# Tuning a minibinder against a Panagrolaimus VWFA domain-containing protein

The starting design was an 88-residue minibinder that laid one strand alongside a strand of its target, a VWFA domain-containing protein from Panagrolaimus, with a helix resting next to the pair. All structures and effects described here came from computational prediction and comparison, and none was measured.

Target sequence (possibly one domain of the protein): MTFTTDLVQAEKGFRLQYSSAFTSTPCNRDILLVINGLSSLGSQTNFLKELDFIANYLISNWTIGPQQTRVFLSLQVDIDFAIVYPFDYVPTLDILRQTILALTRDAPDVMQNNGTDFESLFRYGTDNTDSDTTFVHREGIEQIEIVFVAQNPIDDQDFYEATEFAHQSRDRYDTKLITIAMGQNIDVKKVGTLSYGEGFYFGADYPNLPSIAADVNKAICKSRVKGCGV

Starting binder: MSILEEIVEILERRGKRVEVYKRRDRDGNLVFDIIVYPNKNSDKVVFFIILIYKDGNPRRIILRPGRGTKYSEVRKVMRELRILRRRR

Predicted starting complex, target first:
Amino acid sequence: MTFTTDLVQAEKGFRLQYSSAFTSTPCNRDILLVINGLSSLGSQTNFLKELDFIANYLISNWTIGPQQTRVFLSLQVDIDFAIVYPFDYVPTLDILRQTILALTRDAPDVMQNNGTDFESLFRYGTDNTDSDTTFVHREGIEQIEIVFVAQNPIDDQDFYEATEFAHQSRDRYDTKLITIAMGQNIDVKKVGTLSYGEGFYFGADYPNLPSIAADVNKAICKSRVKGCGV
Amino acid sequence: MSILEEIVEILERRGKRVEVYKRRDRDGNLVFDIIVYPNKNSDKVVFFIILIYKDGNPRRIILRPGRGTKYSEVRKVMRELRILRRRR
Repeated sequence: MTFTTDLVQAEKGFRLQYSSAFTSTPCNRDILLVINGLSSLGSQTNFLKELDFIANYLISNWTIGPQQTRVFLSLQVDIDFAIVYPFDYVPTLDILRQTILALTRDAPDVMQNNGTDFESLFRYGTDNTDSDTTFVHREGIEQIEIVFVAQNPIDDQDFYEATEFAHQSRDRYDTKLITIAMGQNIDVKKVGTLSYGEGFYFGADYPNLPSIAADVNKAICKSRVKGCGV
Repeated sequence: MSILEEIVEILERRGKRVEVYKRRDRDGNLVFDIIVYPNKNSDKVVFFIILIYKDGNPRRIILRPGRGTKYSEVRKVMRELRILRRRR
């Protein structure tokens, strides 16, 4: 009998919440969290749904600390403009949540931002201009990058450049890239070719984003041997 | 006027003290670290602006808020930098 086999229907939501906590607790990761703040989101409402998903579902049971999971938070607000909160800025789950919730109150309307450049979302994970001392990789700790995508590539060159950034991130930092495609008209599989592979790409329309949180957290903690499928 | 000089000018007009440091990154790109203080009398950093050049052109702006910086200050500076970016 497994732990999950003693669930009752009235307790299903309660059990799922505990299961998410167990999934996120046993792993220790450096996470580059790339929040989409571009006009490709289509509305401020969609931006707020992205932030709500992150703050209330995705990160809800993360264990964050200097010897635990660390988060480097990036908000992309134009093609080549990001606001960043390094690992030491968000040293606890409460501070990370407060930072994300403050963005819901204080971020400008995303429809005022540029949003036509798919490849820009993938630049940060490969750009070693963030080699300042606050972004020091930990030996033996897997690096995860999570990219929230709200558009298809605009053409083949845009896709090629994004692919090159994804490969460079893997080659330089052994990053396991997760793609989260948001909205109805995103080619989830094509965007997913930029991810680390099977089990590392996801898609959902904005109202349904909460439904993928458990699976994204499983991917974050998934231990994989390079070269062969796990 | 270079984008760097424009950034500094905007910030100094708002009463900020600004320090600029030049470096190269791993790939040889020119990088300016722009450290922003609230005034001449404080050494508490309000935010960092990292300006990155690639192939001689300003390529990326990264805004990193200082600890305790109000989000209203971040929003104000972000608006200024976005306007500057679009003029390019």

On the binder's fourth strand, I61 and L63 made backbone hydrogen bonds with target D80, A82 and V84. The binder's second helix covered target F81 and I83 using V74, M78 and L81, while its arginines reached the surrounding polar groups. Binder R26 and D27, in a loop, sat near target R172.

## 1. D27->I

The first round made the binder mutation D27->I, replacing a loop aspartate that formed a salt bridge with target R172. Predicted binding was stronger, and this became the incumbent, the design to build on and beat.

The isoleucine lay against target D130 and R172, while binder D25 and R26 gained hydrogen bonds to target S131 and D130, respectively. Removing a negative charge near that target aspartate may have let the loop settle closer.

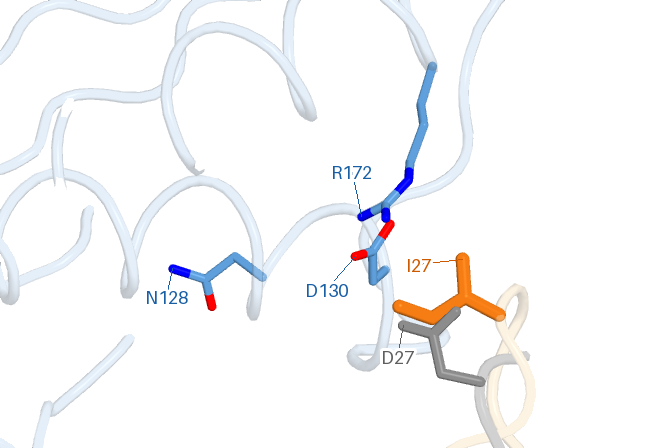
D27->I, with the old side chain gray, the new one orange, and target N128, D130 and R172 blue. Here and below, any dashes link polar atoms that lie close in one sampled model; the text goes by what most predictions agree on, which may be fewer bonds.

## 2. I27->L, I50->L, R85->L

Three binder positions became leucine. I27 had touched target D130 and R172, I50 on the third strand had touched target D132, and helical R85 had formed a salt bridge with target D80. Predicted binding was essentially unchanged, so the incumbent stayed.

Each leucine kept its predecessor's neighbors. The salt bridge disappeared, and binder R26 gained a hydrogen bond to target H137. These positions seemed tolerant, although opposing effects could have canceled.

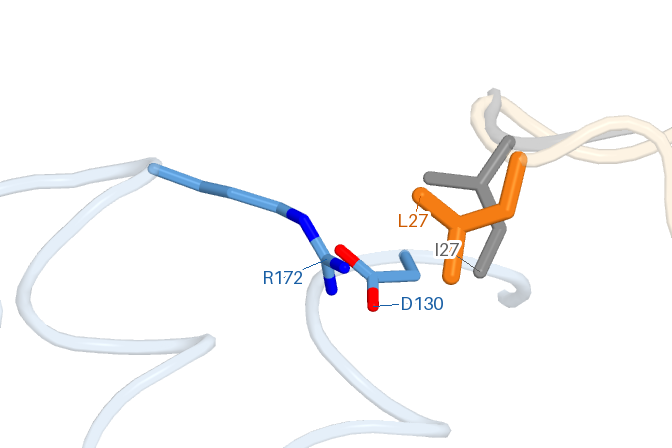
I27->L beside target D130 and R172.

## 3. R82->K

R82->K altered a helix residue that hydrogen-bonded to target N113 and the V77 backbone and paired with target D78. The mutation was predicted to be neutral and was not kept.

Lysine retained the bond to target N113 and leaned on F81, while binder L63 and M78 gained contact with target I83. The extra packing may have offset the lost polar contacts.

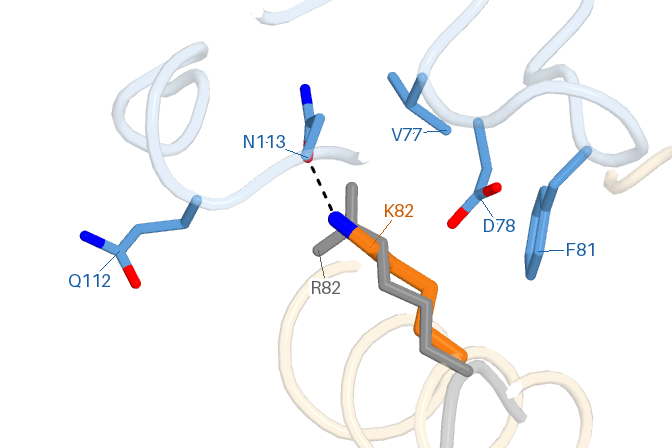
R82->K among target V77, D78, F81 and N113.

## 4. R60->H, R86->K

This round combined R60->H on the fourth strand with R86->K on the helix. The first arginine had touched target D80 and Y124 and bridged to D127, but lay near the positive R123. The second had paired with target D78. The variant ranked about level with the incumbent, which remained.

Histidine hydrogen-bonded to target D127, and lysine found no lasting partner. Relief of repulsion perhaps balanced the lost salt bridges.

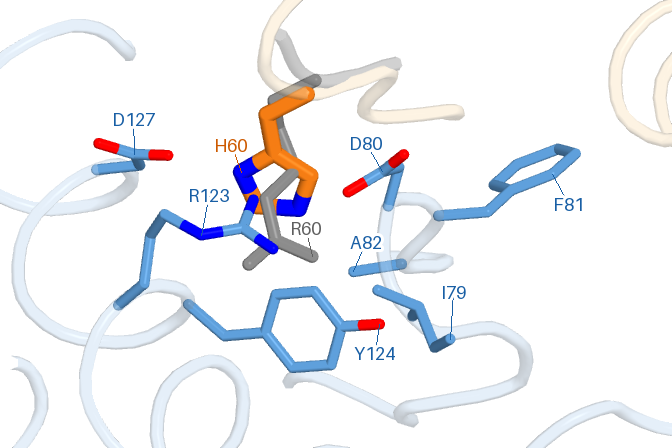
R60->H with target D80, R123, Y124 and D127.

## 5. R23->E

R23->E reversed a charge on the first strand, where arginine had hydrogen-bonded to the backbone of target S131 and rested on T133. Predicted binding was weaker, and the mutation was dropped.

Glutamate made no persistent target contact. It cannot donate a hydrogen bond to a backbone carbonyl, and its charge probably suited the acidic target loop carrying D130 and D132 poorly.

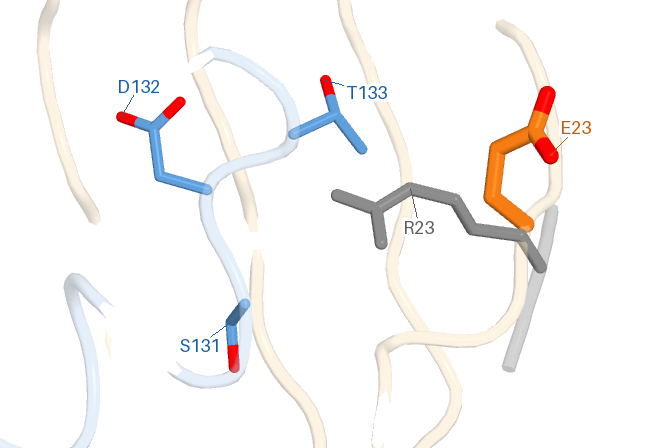
R23->E near target S131, D132 and T133.

## 6. R64->W, G66->M

R64->W and G66->M changed the fourth strand and the following loop. The arginine had contacted target V84, P86 and Y89 and formed a salt bridge with D132, while the glycine only grazed target Y89. The pair was computed to be strongly unfavorable and was discarded.

Tryptophan lay against target V84, P86 and D132 without the salt bridge, and methionine added little contact. Binder I50 and R82 also lost interactions. Bulk or lost glycine flexibility could have been responsible, but neither mutation was tested alone.

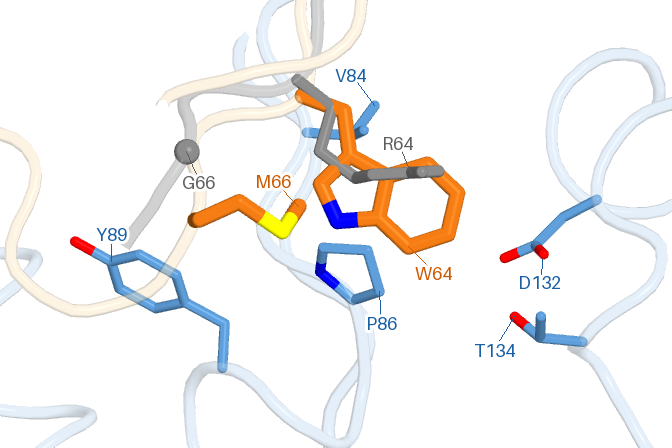
R64->W and G66->M with target V84, P86, Y89 and D132.

## 7. R60->D, P65->V

Both R60->D and P65->V fell on the fourth strand. The arginine had paired with target D127 while sitting near R123. The proline had touched target I83 and Y85, with a backbone hydrogen bond to Y89. This design ranked better and became the incumbent.

Aspartate formed a salt bridge with target R123 and a hydrogen bond with Y124. Valine, which has the backbone NH that proline lacks, bonded to the target V84 backbone and nestled against Y85 and Y89. Binder T69 and Y71 also engaged target Y89, although the loop around binder I27 let go of target D130. Charge matching and longer strand pairing were both plausible contributors.

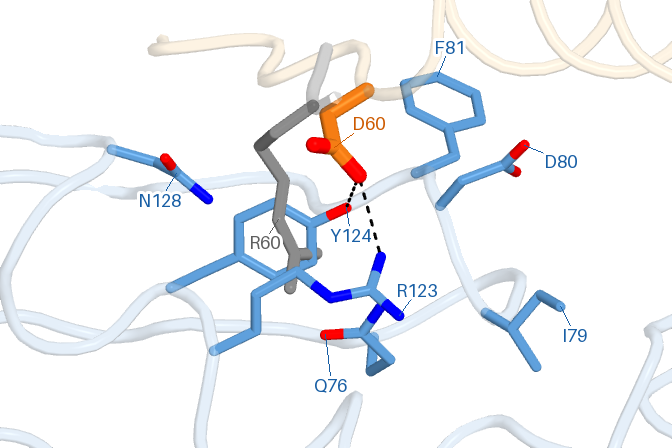
R60->D facing target D80, R123 and Y124.

## 8. I27->N, R59->Y, M78->A

Next came I27->N, R59->Y and M78->A. The loop isoleucine now had no stable contact, the fourth-strand arginine sat near the like charge of target R123, and the helical methionine touched target I83 and P108. Predicted binding was greatly reduced, leaving the incumbent in place.

Asparagine brushed target N128, tyrosine packed and hydrogen-bonded with target R123, and alanine still reached target I83. These contacts did not explain so large a drop.

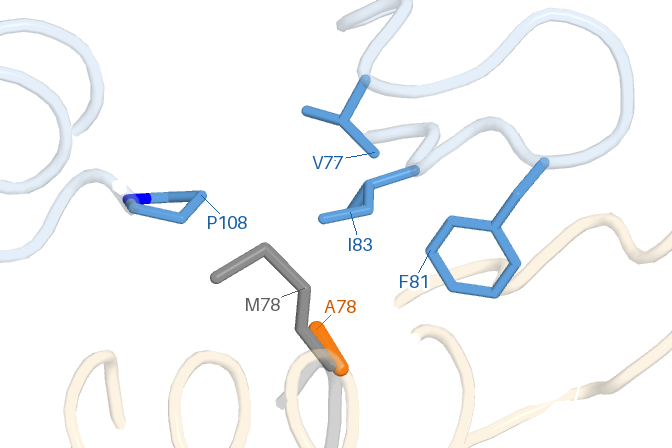
M78->A with target V77, F81, I83 and P108.

## 9. R59->Y, R64->A, R87->L

R59->Y, R64->A and R87->L removed three arginines. The first had been near target R123, the second on target P86, and the third, at the helix end, without a regular partner. The variant ranked far worse and was set aside.

The binder adopted a different pose, with its Y59 bonding to target R105 and its A64 touching target F81. That suggested the original arrangement had become less favorable, without showing which mutation was responsible.

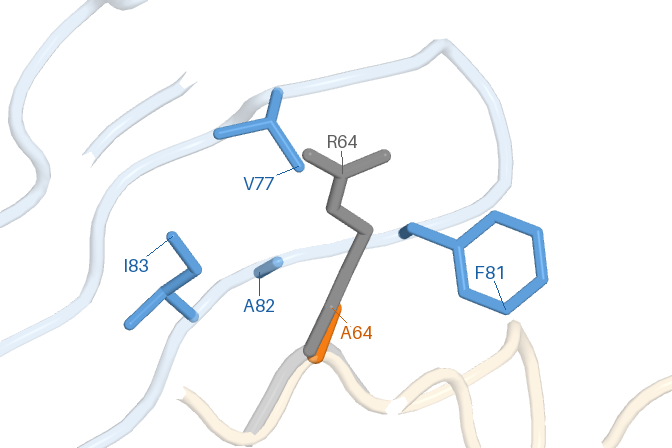
R64->A near target F81, A82 and I83, with the old binder laid onto the new pose.

## 10. R59->Y, M78->A

Here R59->Y, beside target R123, was paired with M78->A, where methionine had covered target I83 and P108. Predicted binding was much weaker, and the incumbent held.

Again the pose changed, leaving the tyrosine just within reach of target Q168 and the alanine on target F81. The loop mutation of round 8 was evidently not needed for a large loss.

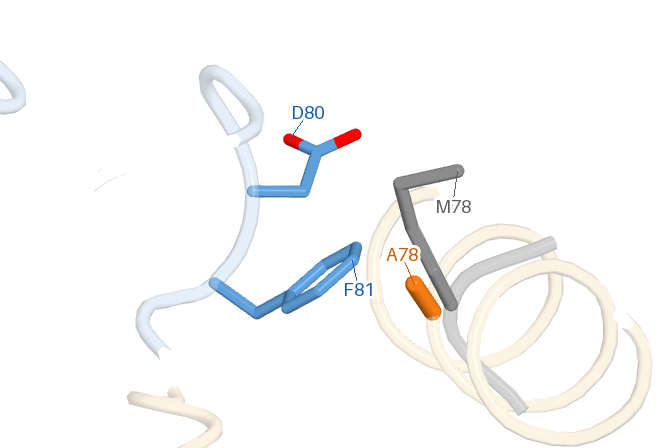
M78->A by target D80 and F81, with the old binder superimposed on the new pose.

## 11. R59->Y, Y71->Q

R59->Y, next to target R123, now accompanied Y71->Q on the helix. Binder Y71 had contacted target Y89, T99 and A102, hydrogen-bonding with T99. The combination was predicted to be deleterious and was not adopted.

The new tyrosine rested on target R123. Glutamine hydrogen-bonded to target Y85 and Y89 and touched D106. The loss was milder than in the preceding rounds, hinting that glutamine offered some compensation.

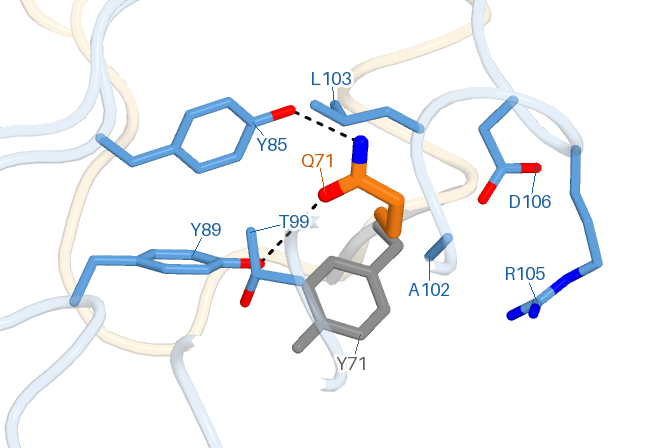
Y71->Q among target Y85, Y89, T99, A102 and D106.

## 12. D60->E, I62->V, Y71->W

This round tried D60->E, I62->V and Y71->W. The aspartate had engaged target R123 and Y124, the strand isoleucine target V84, Y124 and N128, and the tyrosine target Y89, T99 and A102. The result ranked far below the incumbent.

Glutamate kept the salt bridge but lost the hydrogen bond to target Y124 and approached the negative D127. Valine touched only target V84. Tryptophan shifted to target L103 and D106, and binder T69 lost its bond to target Y89. Either enlarged side chain may have fitted poorly.

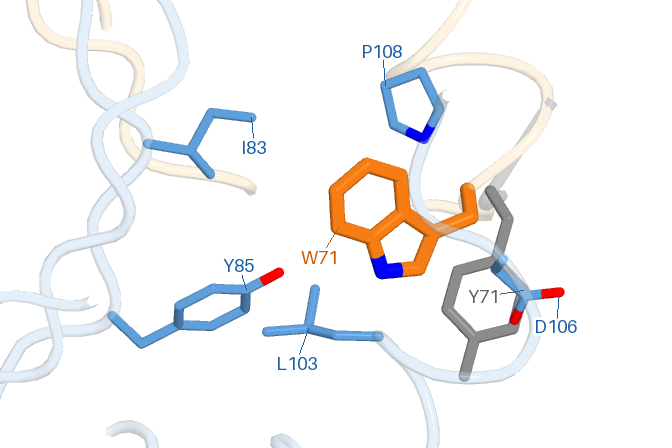
Y71->W with target Y85, L103 and D106, the old binder overlaid on the new pose.

## 13. R59->Y, V74->A

R59->Y, near target R123, was combined with V74->A, at a helix position that lightly touched target I83 and Y85. The pair was computed to be highly unfavorable, and neither mutation was kept.

Tyrosine met target R123 and alanine met target I83. The binder loop regained target D130, but binder I61 lost its backbone bond to target A82 and binder L63 left target I83, suggesting disturbed strand pairing.

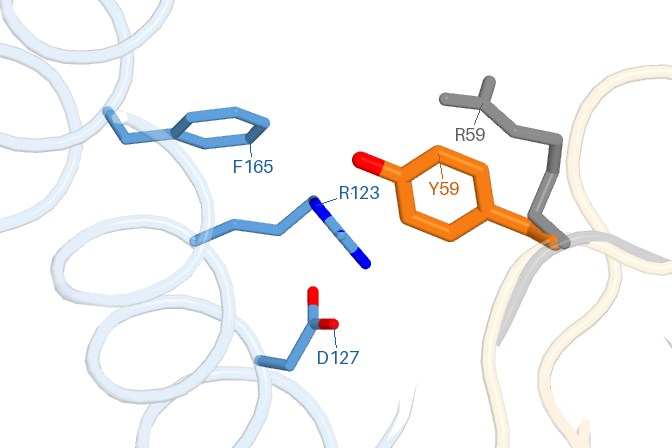
R59->Y near target R123, D127 and F165, with the old binder laid onto the new pose.

## 14. R59->Y

R59->Y was then made alone, replacing the arginine that sat close to target R123. Predicted binding was sharply reduced, so the arginine stayed.

Tyrosine lay against target R123, binder R26 gained bonds to the target backbone at T129 and D130, and binder R86 lost its bond to target Q112. The contacts offered no clear explanation. Still, this mutation sufficed for a large loss, making it the likeliest cause in the earlier combinations that contained it.

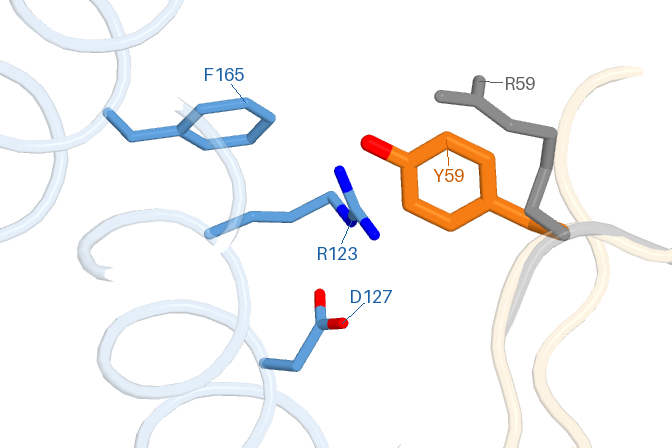
R59->Y with target R123, D127 and F165, the old binder superimposed on the new pose.

## 15. I27->N, R59->Y

I27->N, at a loop position without a lasting contact, joined R59->Y beside target R123. The design ranked far worse and was rejected.

The binder could not be placed reliably, so no new contacts could be read. The outcome was consistent with the cost of the tyrosine alone.

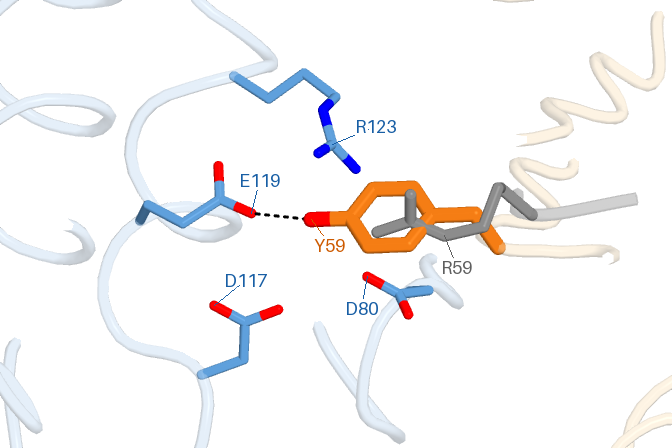
R59->Y with target D80, D117, E119 and R123.

## 16. I62->V

I62->V trimmed a methyl group from a fourth-strand residue touching target V84, Y124 and N128. It was predicted to be neutral, and the incumbent kept isoleucine.

Valine still reached target V84 and Y124, although binder L63 lost contact with target F81. A smaller branched side chain apparently sufficed, which pointed to the other mutations, or the combination, in round 12.

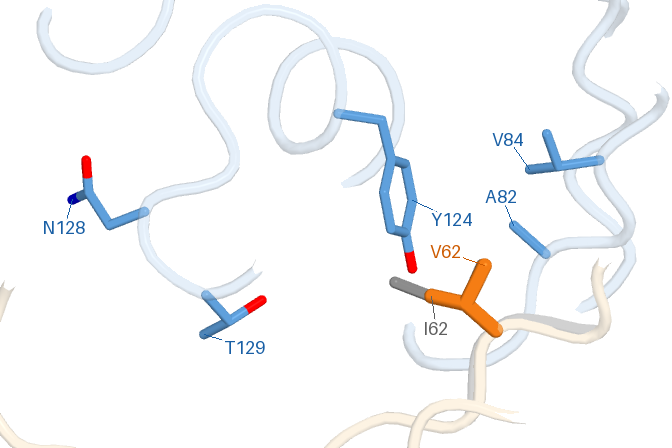
I62->V against target V84, Y124 and N128.

## 17. R64->A, Y71->Q, M78->A

R64->A, Y71->Q and M78->A were made together. The arginine had touched target P86, the tyrosine target Y89, T99 and A102, and the methionine target I83 and P108. Predicted binding improved, and all three were carried forward.

Glutamine hydrogen-bonded to target Y85 and Y89. Binder A78 sat on target F81 and I83, while binder A64 made only glancing contacts. Binder F48 gained target T133, and binder R82 gained packing with target V77 and a salt bridge to D78. Smaller side chains may have allowed a closer fit, though no single one could be credited. Each had previously appeared only alongside R59->Y, which probably masked any benefit.

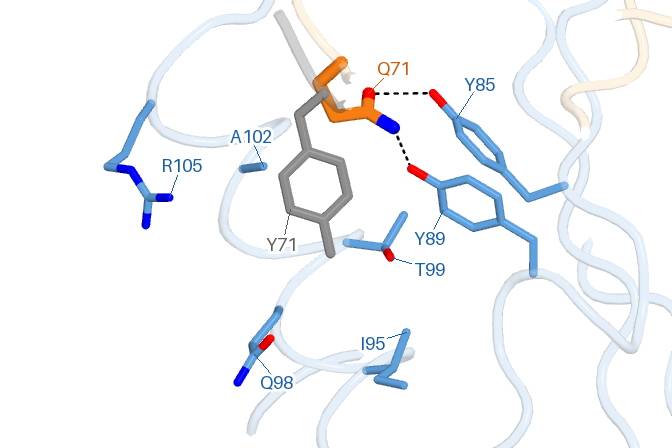
Y71->Q with target Y85, Y89, T99 and A102.

## 18. I27->A, L63->V, R82->E

This round made I27->A, L63->V and R82->E. The isoleucine lacked a steady partner. The leucine had touched target F81 and paired with the A82 and V84 backbone, and the arginine had engaged target V77, D78, F81 and N113. The set was predicted to be severely deleterious and was dropped.

No trustworthy pose emerged. Placing glutamate near target D78 was a plausible cause, as was reshaping the strand leucine, but their effects could not be separated.

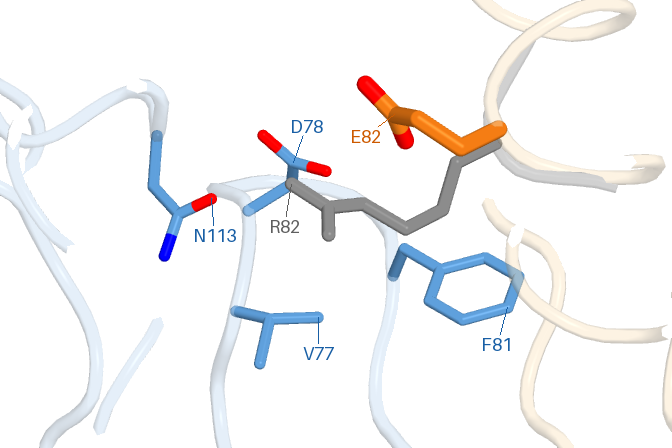
R82->E near target V77, D78, F81 and N113, with the variant laid onto the earlier design's pose.

## The resulting design and what the predictions favored

The best design came from round 17. It carried D27->I, R60->D, R64->A, P65->V, Y71->Q and M78->A, ranked far better than the start, and had a confidently predicted interface.

Final binder: MSILEEIVEILERRGKRVEVYKRRDRIGNLVFDIIVYPNKNSDKVVFFIILIYKDGNPRDIILAVGRGTKQSEVRKVARELRILRRRR

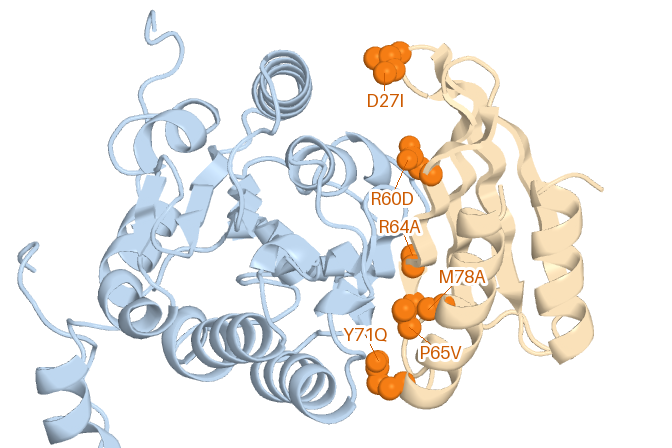
The final complex, with the target pale blue, the binder pale orange, and side chains that differ from the start as orange spheres.

The predictions favored a binder strand, I61 through V65, paired with the target backbone from D80 to V84. Hydrophobic side chains at binder 61 to 63 covered target F81, V84 and Y124, and valine at binder 65 supplied another backbone donor. It arrived together with binder D60, whose short acidic side chain suited target R123 and Y124.

On the helix, the favored combination put glutamine at binder 71 against target Y85 and Y89, and alanine at binder 78 over target F81 and I83. Arginine or lysine served at binder 82, while the salt bridges from binder 85 and 86 appeared dispensable. In the loop, isoleucine at binder 27 was preferred to aspartate, although its contacts later faded.

The predictions argued most directly against glutamate at binder 23 and tyrosine at binder 59, where arginine fared better despite the latter's like-charged neighbor. With less certainty, because the mutations came in groups, they also disfavored added bulk at binder 60, 64, 66 and 71, valine at 63, and a negative charge at 82.